Designing a nanobody against VapC9

The target is VapC9, an archaeal protein with a PIN-like domain, and the sequence used here may cover just one domain of it.

Target sequence: MDLIIDACGWTAAVDASVNLDHALLPLVGRPTWLVPEGVREELSAIDLQRRGLLLALLDQRATVVEAPEAGLHPDDHIVDLAVQRRAATLTVDRGLKGRLIQAGCPVIEVVDGHRLRRIDP

Starting nanobody (VHH): QVQLQQSGGGLVQAGGSLRLSCAASGRTSSIKITGWFRQAPGKEREFVGGILLSYNFTTYADSVRGRFTISRDDAKATVYLQMNSLKPEDTAVYYCATASSVLSLDDEKDYDIWGQGTQVTVSS

Backbone model:
Amino acid sequence: MDLIIDACGWTAAVDASVNLDHALLPLVGRPTWLVPEGVREELSAIDLQRRGLLLALLDQRATVVEAPEAGLHPDDHIVDLAVQRRAATLTVDRGLKGRLIQAGCPVIEVVDGHRLRRIDP
Amino acid sequence: QVQLQQSGGGLVQAGGSLRLSCAASGRTSSIKITGWFRQAPGKEREFVGGILLSYNFTTYADSVRGRFTISRDDAKATVYLQMNSLKPEDTAVYYCATASSVLSLDDEKDYDIWGQGTQVTVSS
């Protein structure tokens, strides 16, 4: 199963020091990590505070997915990609979680500051 | 609480090698990052290199990249700084530091607990 990376989900995972490869294995197996280009752009703004740490870690593992059209909101791209790929999404954004579950897509979130949880439709 | 004990410094000729150790005790599971800093006489303390432990991700100051390597032994809660091809300008007191939060690796203000310092002297 593919995994889509949202900016807030990635930040939460790094903050919690979750070993994603290990923690993801029982939830989604060994996914291909996909990051929408708008999400990567959003992370670059946040990453100024961290001097490039978030992007450096992400770029080791994830494939950037181009937006299908200019100006598409990253959340809209995430939902479209999740449905198209039947993918899970790493996020802690309450609104986006609701949209993904409504669309029939599972969500992976960081909980208790140190572990992952899968939420199924 | 975390405490850090440093070892491994000393005097070495230019071109030589040393390995510094930073052994942690106490609540070592709370440690998220470990950084190495150094302070030469009359200069401000500067970043040398750091590691984000959960990701085994390392980064280094440009002045030491390719010559210094960070490694770890989790069983001993110890992080090492292997220093190769040493130069007289590497002469400094070396400090290890740790943090329980992840903001950056290269800003000394992001580190909570500091080791006592280890003198490294490189003769020409």

The site on the target comprises the helical residues W10, A13, V14, D15, A16, L20, Q49, R50, L53, A56, L57, Q60 and R61, and the loop residues S17, V18, N19 and R51. Numbering runs sequentially along each chain, without an antibody numbering scheme.

Every structure and every effect on binding described here comes from a computer prediction, and none is measured. Each step makes one or more substitutions in the incumbent, the best design so far, and is compared with it.

1. Problem: What follows from S to D at position 104 and D to G at position 107, both in the binder's CDR3 loop? Solution: Predicted binding is weaker, and the starting design stays. The pair moves a negative charge along the loop, but neither design can be placed reliably on the target, so no contact explains the result.

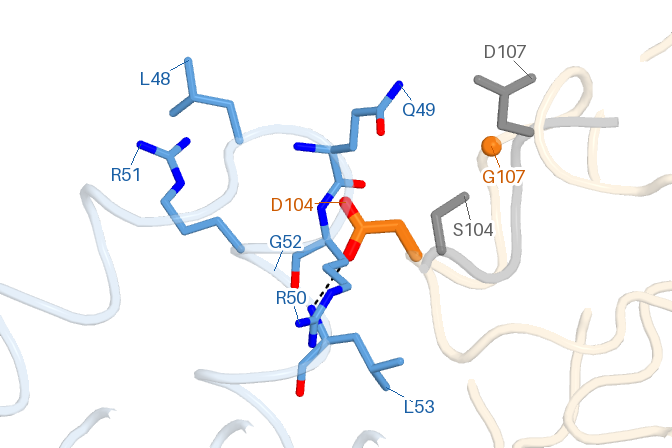
S to D at position 104 and D to G at position 107 near target R50, R51 and L53, with old side chains gray, new ones orange and target residues blue. Dashes in these pictures mark polar contacts in a single prediction; the text follows the consensus of the predictions, so the two can differ.

2. Problem: How does the design fare with V to W at position 102, in CDR3? Solution: The substitution is predicted to weaken binding and is dropped. Tryptophan is much bulkier than valine, though with both poses uncertain, crowding is only a guess.

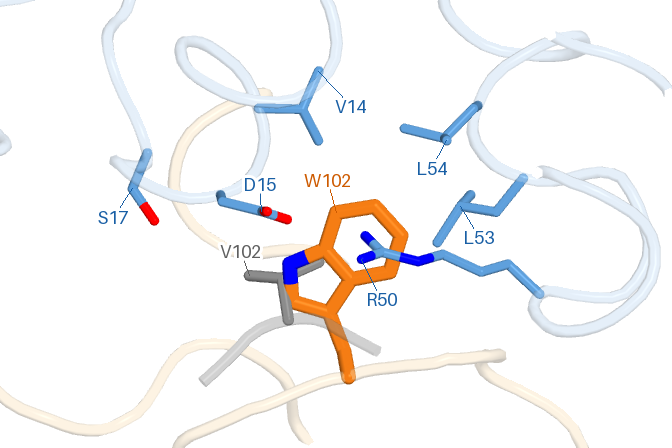
V to W at position 102, with target V14, D15, R50 and L53.

3. Problem: What is the effect of D to N at position 106, in CDR3? Solution: Predicted binding weakens, so aspartate stays. Asparagine has a similar shape without the charge, which suggests that the charge matters, although neither design has a dependable pose.

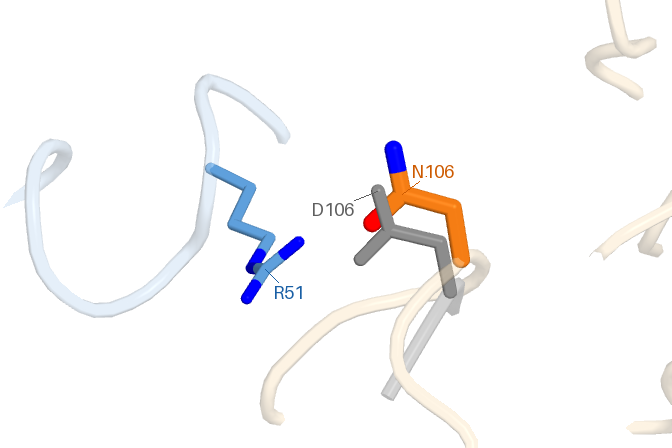
D to N at position 106, with target R51.

4. Problem: What happens in CDR3 with L to I at position 103 and S to G at position 104? Solution: Predicted binding is about the same, and the incumbent is kept. Rebranching one side chain and removing its neighbor leaves the binder's placement unresolved.

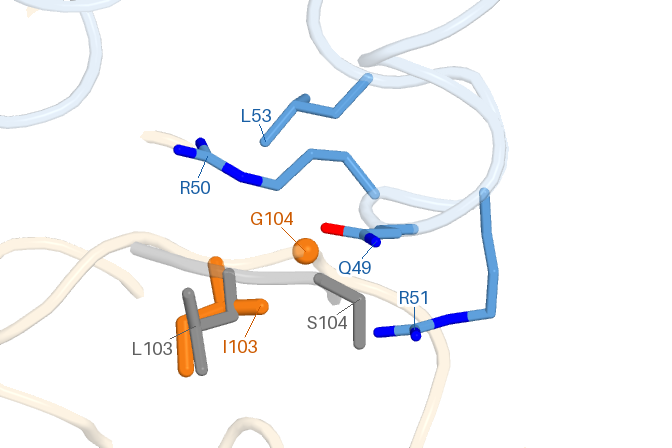
L to I at position 103 and S to G at position 104, with target Q49, R50, R51 and L53.

5. Problem: What does V to F at position 102, in CDR3, do? Solution: It is predicted to weaken binding and is discarded. There are no trustworthy contacts to compare, but two aromatic replacements have now lost to valine, hinting that a small side chain suits this position.

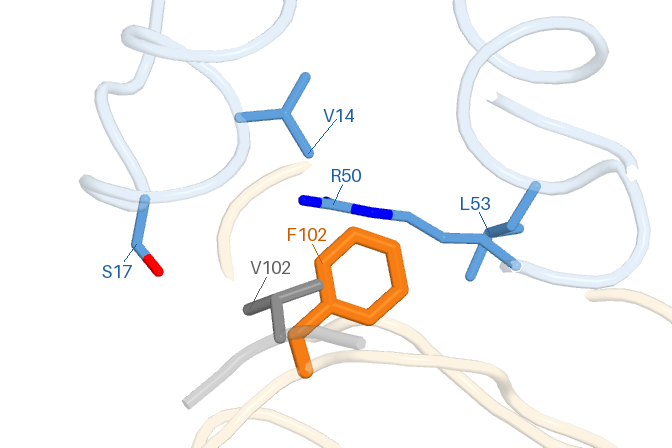
V to F at position 102, with target V14, S17, R50 and L53.

6. Problem: What comes of L to P at position 52, in CDR2, with D to N at position 106, in CDR3? Solution: Predicted binding is weaker, and neither is kept. Proline restricts the backbone, but the poses remain uncertain and the asparagine is unfavorable by itself in step 3, so proline's share is unknown.

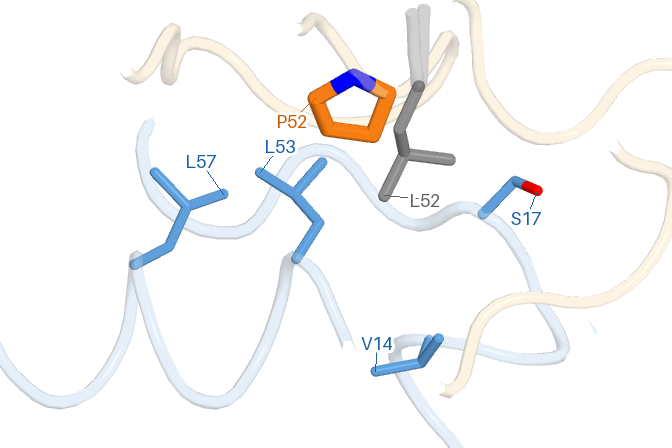
L to P at position 52, with target V14, S17, L53 and L57.

7. Problem: How does binding respond to Y to R at position 55, in CDR2, and L to T at position 103, in CDR3? Solution: The pair is predicted to weaken binding, so the incumbent stands. Both substitutions make the loops more polar, but without a reliable pose before or after, the cause stays open.

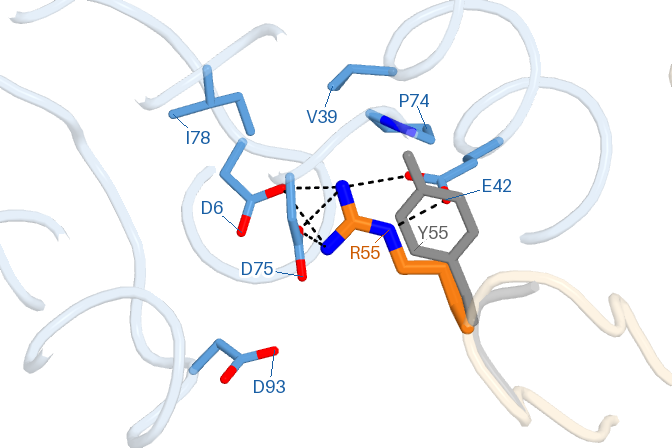
Y to R at position 55, with the old binder laid onto the new pose near target D6, E42, D75 and D93.

8. Problem: What results from L to Y at position 53, in the binder's CDR2? Solution: Predicted binding is weaker, and leucine remains. Tyrosine brings a larger, more rigid side chain, but neither design docks convincingly enough to show why that matters.

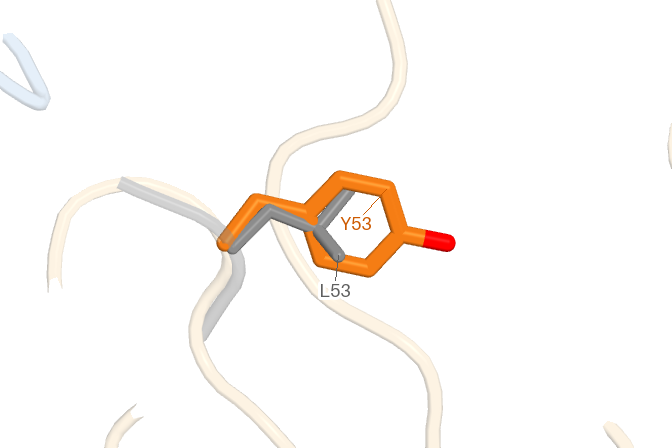
L to Y at binder position 53, with no target residue close enough to be drawn.

9. Problem: What is the effect of S to A at position 54, in CDR2? Solution: It is predicted to strengthen binding, and this design becomes the incumbent. The previously uncertain binder now has a defined pose, with its A54 against target S17. Only a hydroxyl is removed, so a small nonpolar group may fit better beside this target loop.

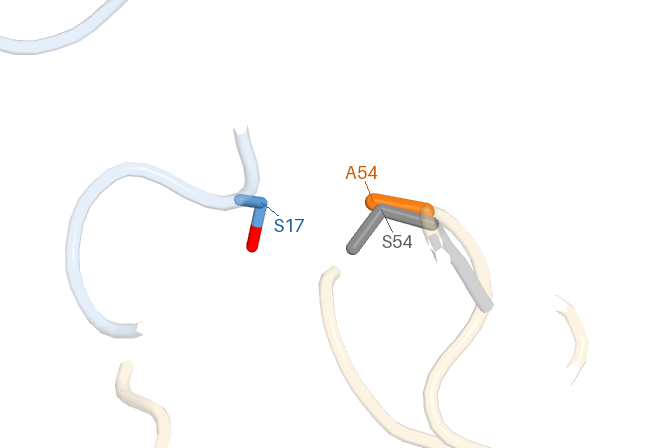
S to A at position 54, with target S17.

10. Problem: What follows from L to G at position 103, in CDR3? Solution: Predicted binding is essentially unchanged, and the incumbent keeps its leucine. Binder L103 rests against target R50, whereas glycine only grazes target R50 and L53. The leucine side chain seems to offer little net benefit here.

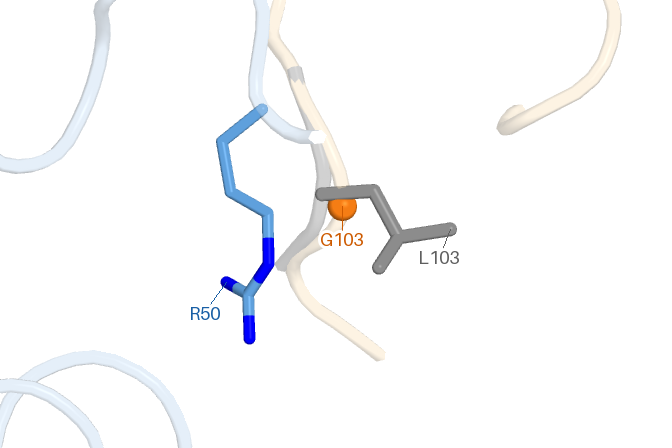
L to G at position 103, with target R50.

11. Problem: What happens with Y to F at position 55, in CDR2, and D to Q at position 107, in CDR3? Solution: Predicted binding is much stronger, and both are carried forward. Binder Y55 hydrogen-bonds to the backbone of target A13 and V18 and touches target V14, S17, V18 and L57. F55 gives up those bonds and lies against target V14, L20 and L57, a hydrophobic patch that plausibly suits a ring with no hydroxyl. Binder position 107 touches target R51 before and after, while binder L103 loses its packing against target R50. Neither substitution is tried alone, so the credit cannot be divided.

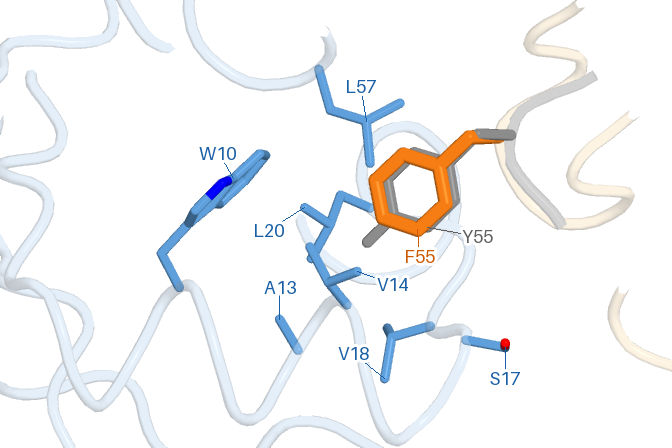
Y to F at position 55, with target W10, A13, V14, V18, L20 and L57.

12. Problem: How does the design fare with S to D at position 104 and D to W at position 106, both in CDR3? Solution: The pair is predicted to weaken binding greatly and is rejected. In the incumbent, S104 and D106 both touch target R51, and D106 forms a salt bridge with it. The variant can no longer be placed with confidence. Tryptophan cannot form that bridge, a likely cost in keeping with step 3, though binder D104 also features in the loss at step 1.

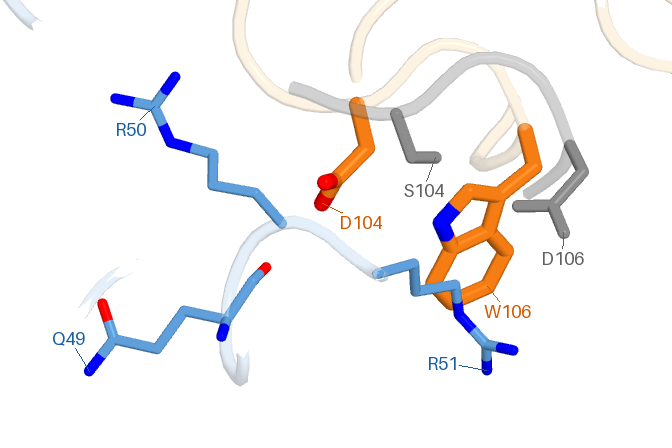
S to D at position 104 and D to W at position 106, with target Q49, R50 and R51.

13. Problem: What does F to Y at position 57, in the binder's CDR2, do? Solution: It is predicted to strengthen binding and joins the incumbent. Either ring lies along target L53, A56, L57 and Q60, so these contacts do not explain the gain. Binder F55 now also reaches target R61, which may reflect a small shift in how the loop sits.

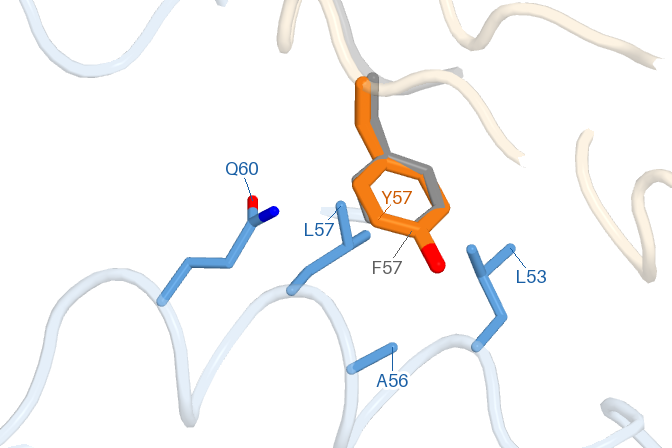
F to Y at binder position 57, with target L53, A56, L57 and Q60.

14. Problem: What comes of V to L at position 102 and Q to G at position 107, both in CDR3? Solution: Predicted binding is far weaker, and the incumbent stays. The backbone hydrogen bond from binder V102 to target R50 gives way to leucine contacts with target V14 and L53. Binder G107 scarcely reaches target R51, where glutamine rests against it, and binder L105 loses its contact with target L53. A larger residue at 102 may displace the loop, consistent with steps 2 and 5, but glycine at 107 could contribute, here as in step 1.

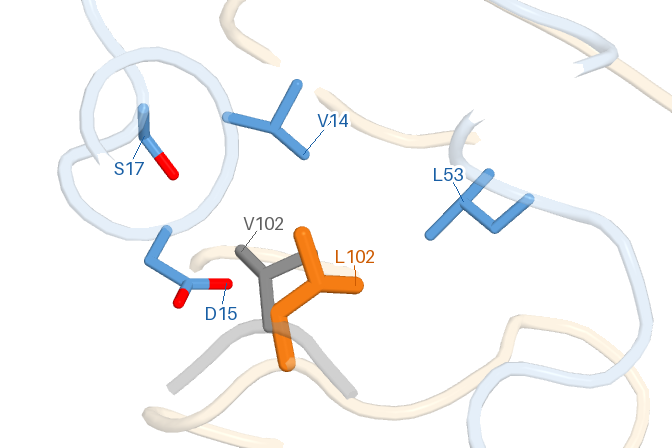
V to L at position 102, with target V14, D15, S17 and L53.

15. Problem: What results from A to S at position 99 and L to G at position 103, both in CDR3? Solution: Predicted binding is stronger, and both are kept. Position 99 has no consistent target contact in either form. Binder L103 only brushes target R50 and L53, whereas G103 makes a backbone hydrogen bond to R50. Binder V102 loses its own bond to that arginine and settles against target V14 and D15, while binder K32, in CDR1, gains a hydrogen bond to the backbone of target D15. Glycine's flexibility may allow this rearrangement, but it is neutral alone in step 10, so the gain may depend on S99 or on the substitutions adopted since.

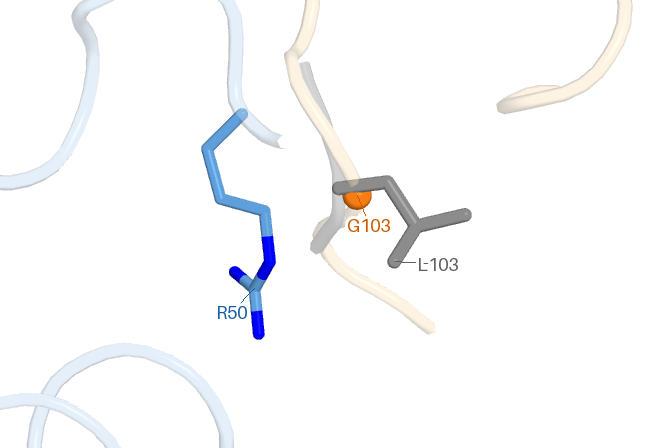
L to G at position 103, shown beside target R50.

The design from step 15 is the best overall, with a confidently modelled interface and far stronger predicted binding than the start. It carries S to A at position 54, Y to F at 55, F to Y at 57, A to S at 99, L to G at 103 and D to Q at 107.

Final sequence: QVQLQQSGGGLVQAGGSLRLSCAASGRTSSIKITGWFRQAPGKEREFVGGILLAFNYTTYADSVRGRFTISRDDAKATVYLQMNSLKPEDTAVYYCATSSSVGSLDQEKDYDIWGQGTQVTVSS

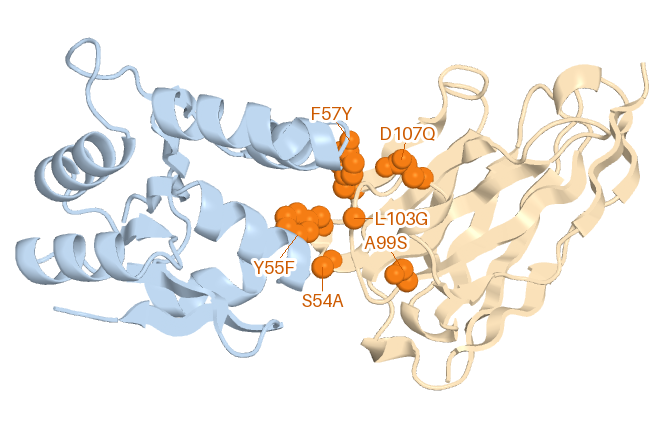
The whole final complex, with the target pale blue, the binder pale orange and the side chains that differ from the start as orange spheres.

Against this target, the predictions favor a CDR2 that covers the hydrophobic helical surface. Binder F55 meets target W10, V14, L20, L57 and R61, binder Y57 lies along target L53, A56, L57 and Q60, and binder L52 adds a contact with target L57. At binder position 54, alanine is preferred to serine beside target S17, which binder K32 also touches.

In CDR3, they favor a compact valine at 102, a backbone hydrogen bond to target R50, supplied here by glycine at 103, and a negative charge at 106 to pair with target R51. Binder S104 and Q107 also contact R51, while binder L105 rests on target L53.

The predictions argue against aromatic residues at binder position 102, tyrosine at 53 and loss of the charge at 106. Proline at 52, arginine at 55, leucine at 102, threonine at 103, aspartate at 104 and glycine at 107 also deserve caution, though each appears only alongside another substitution.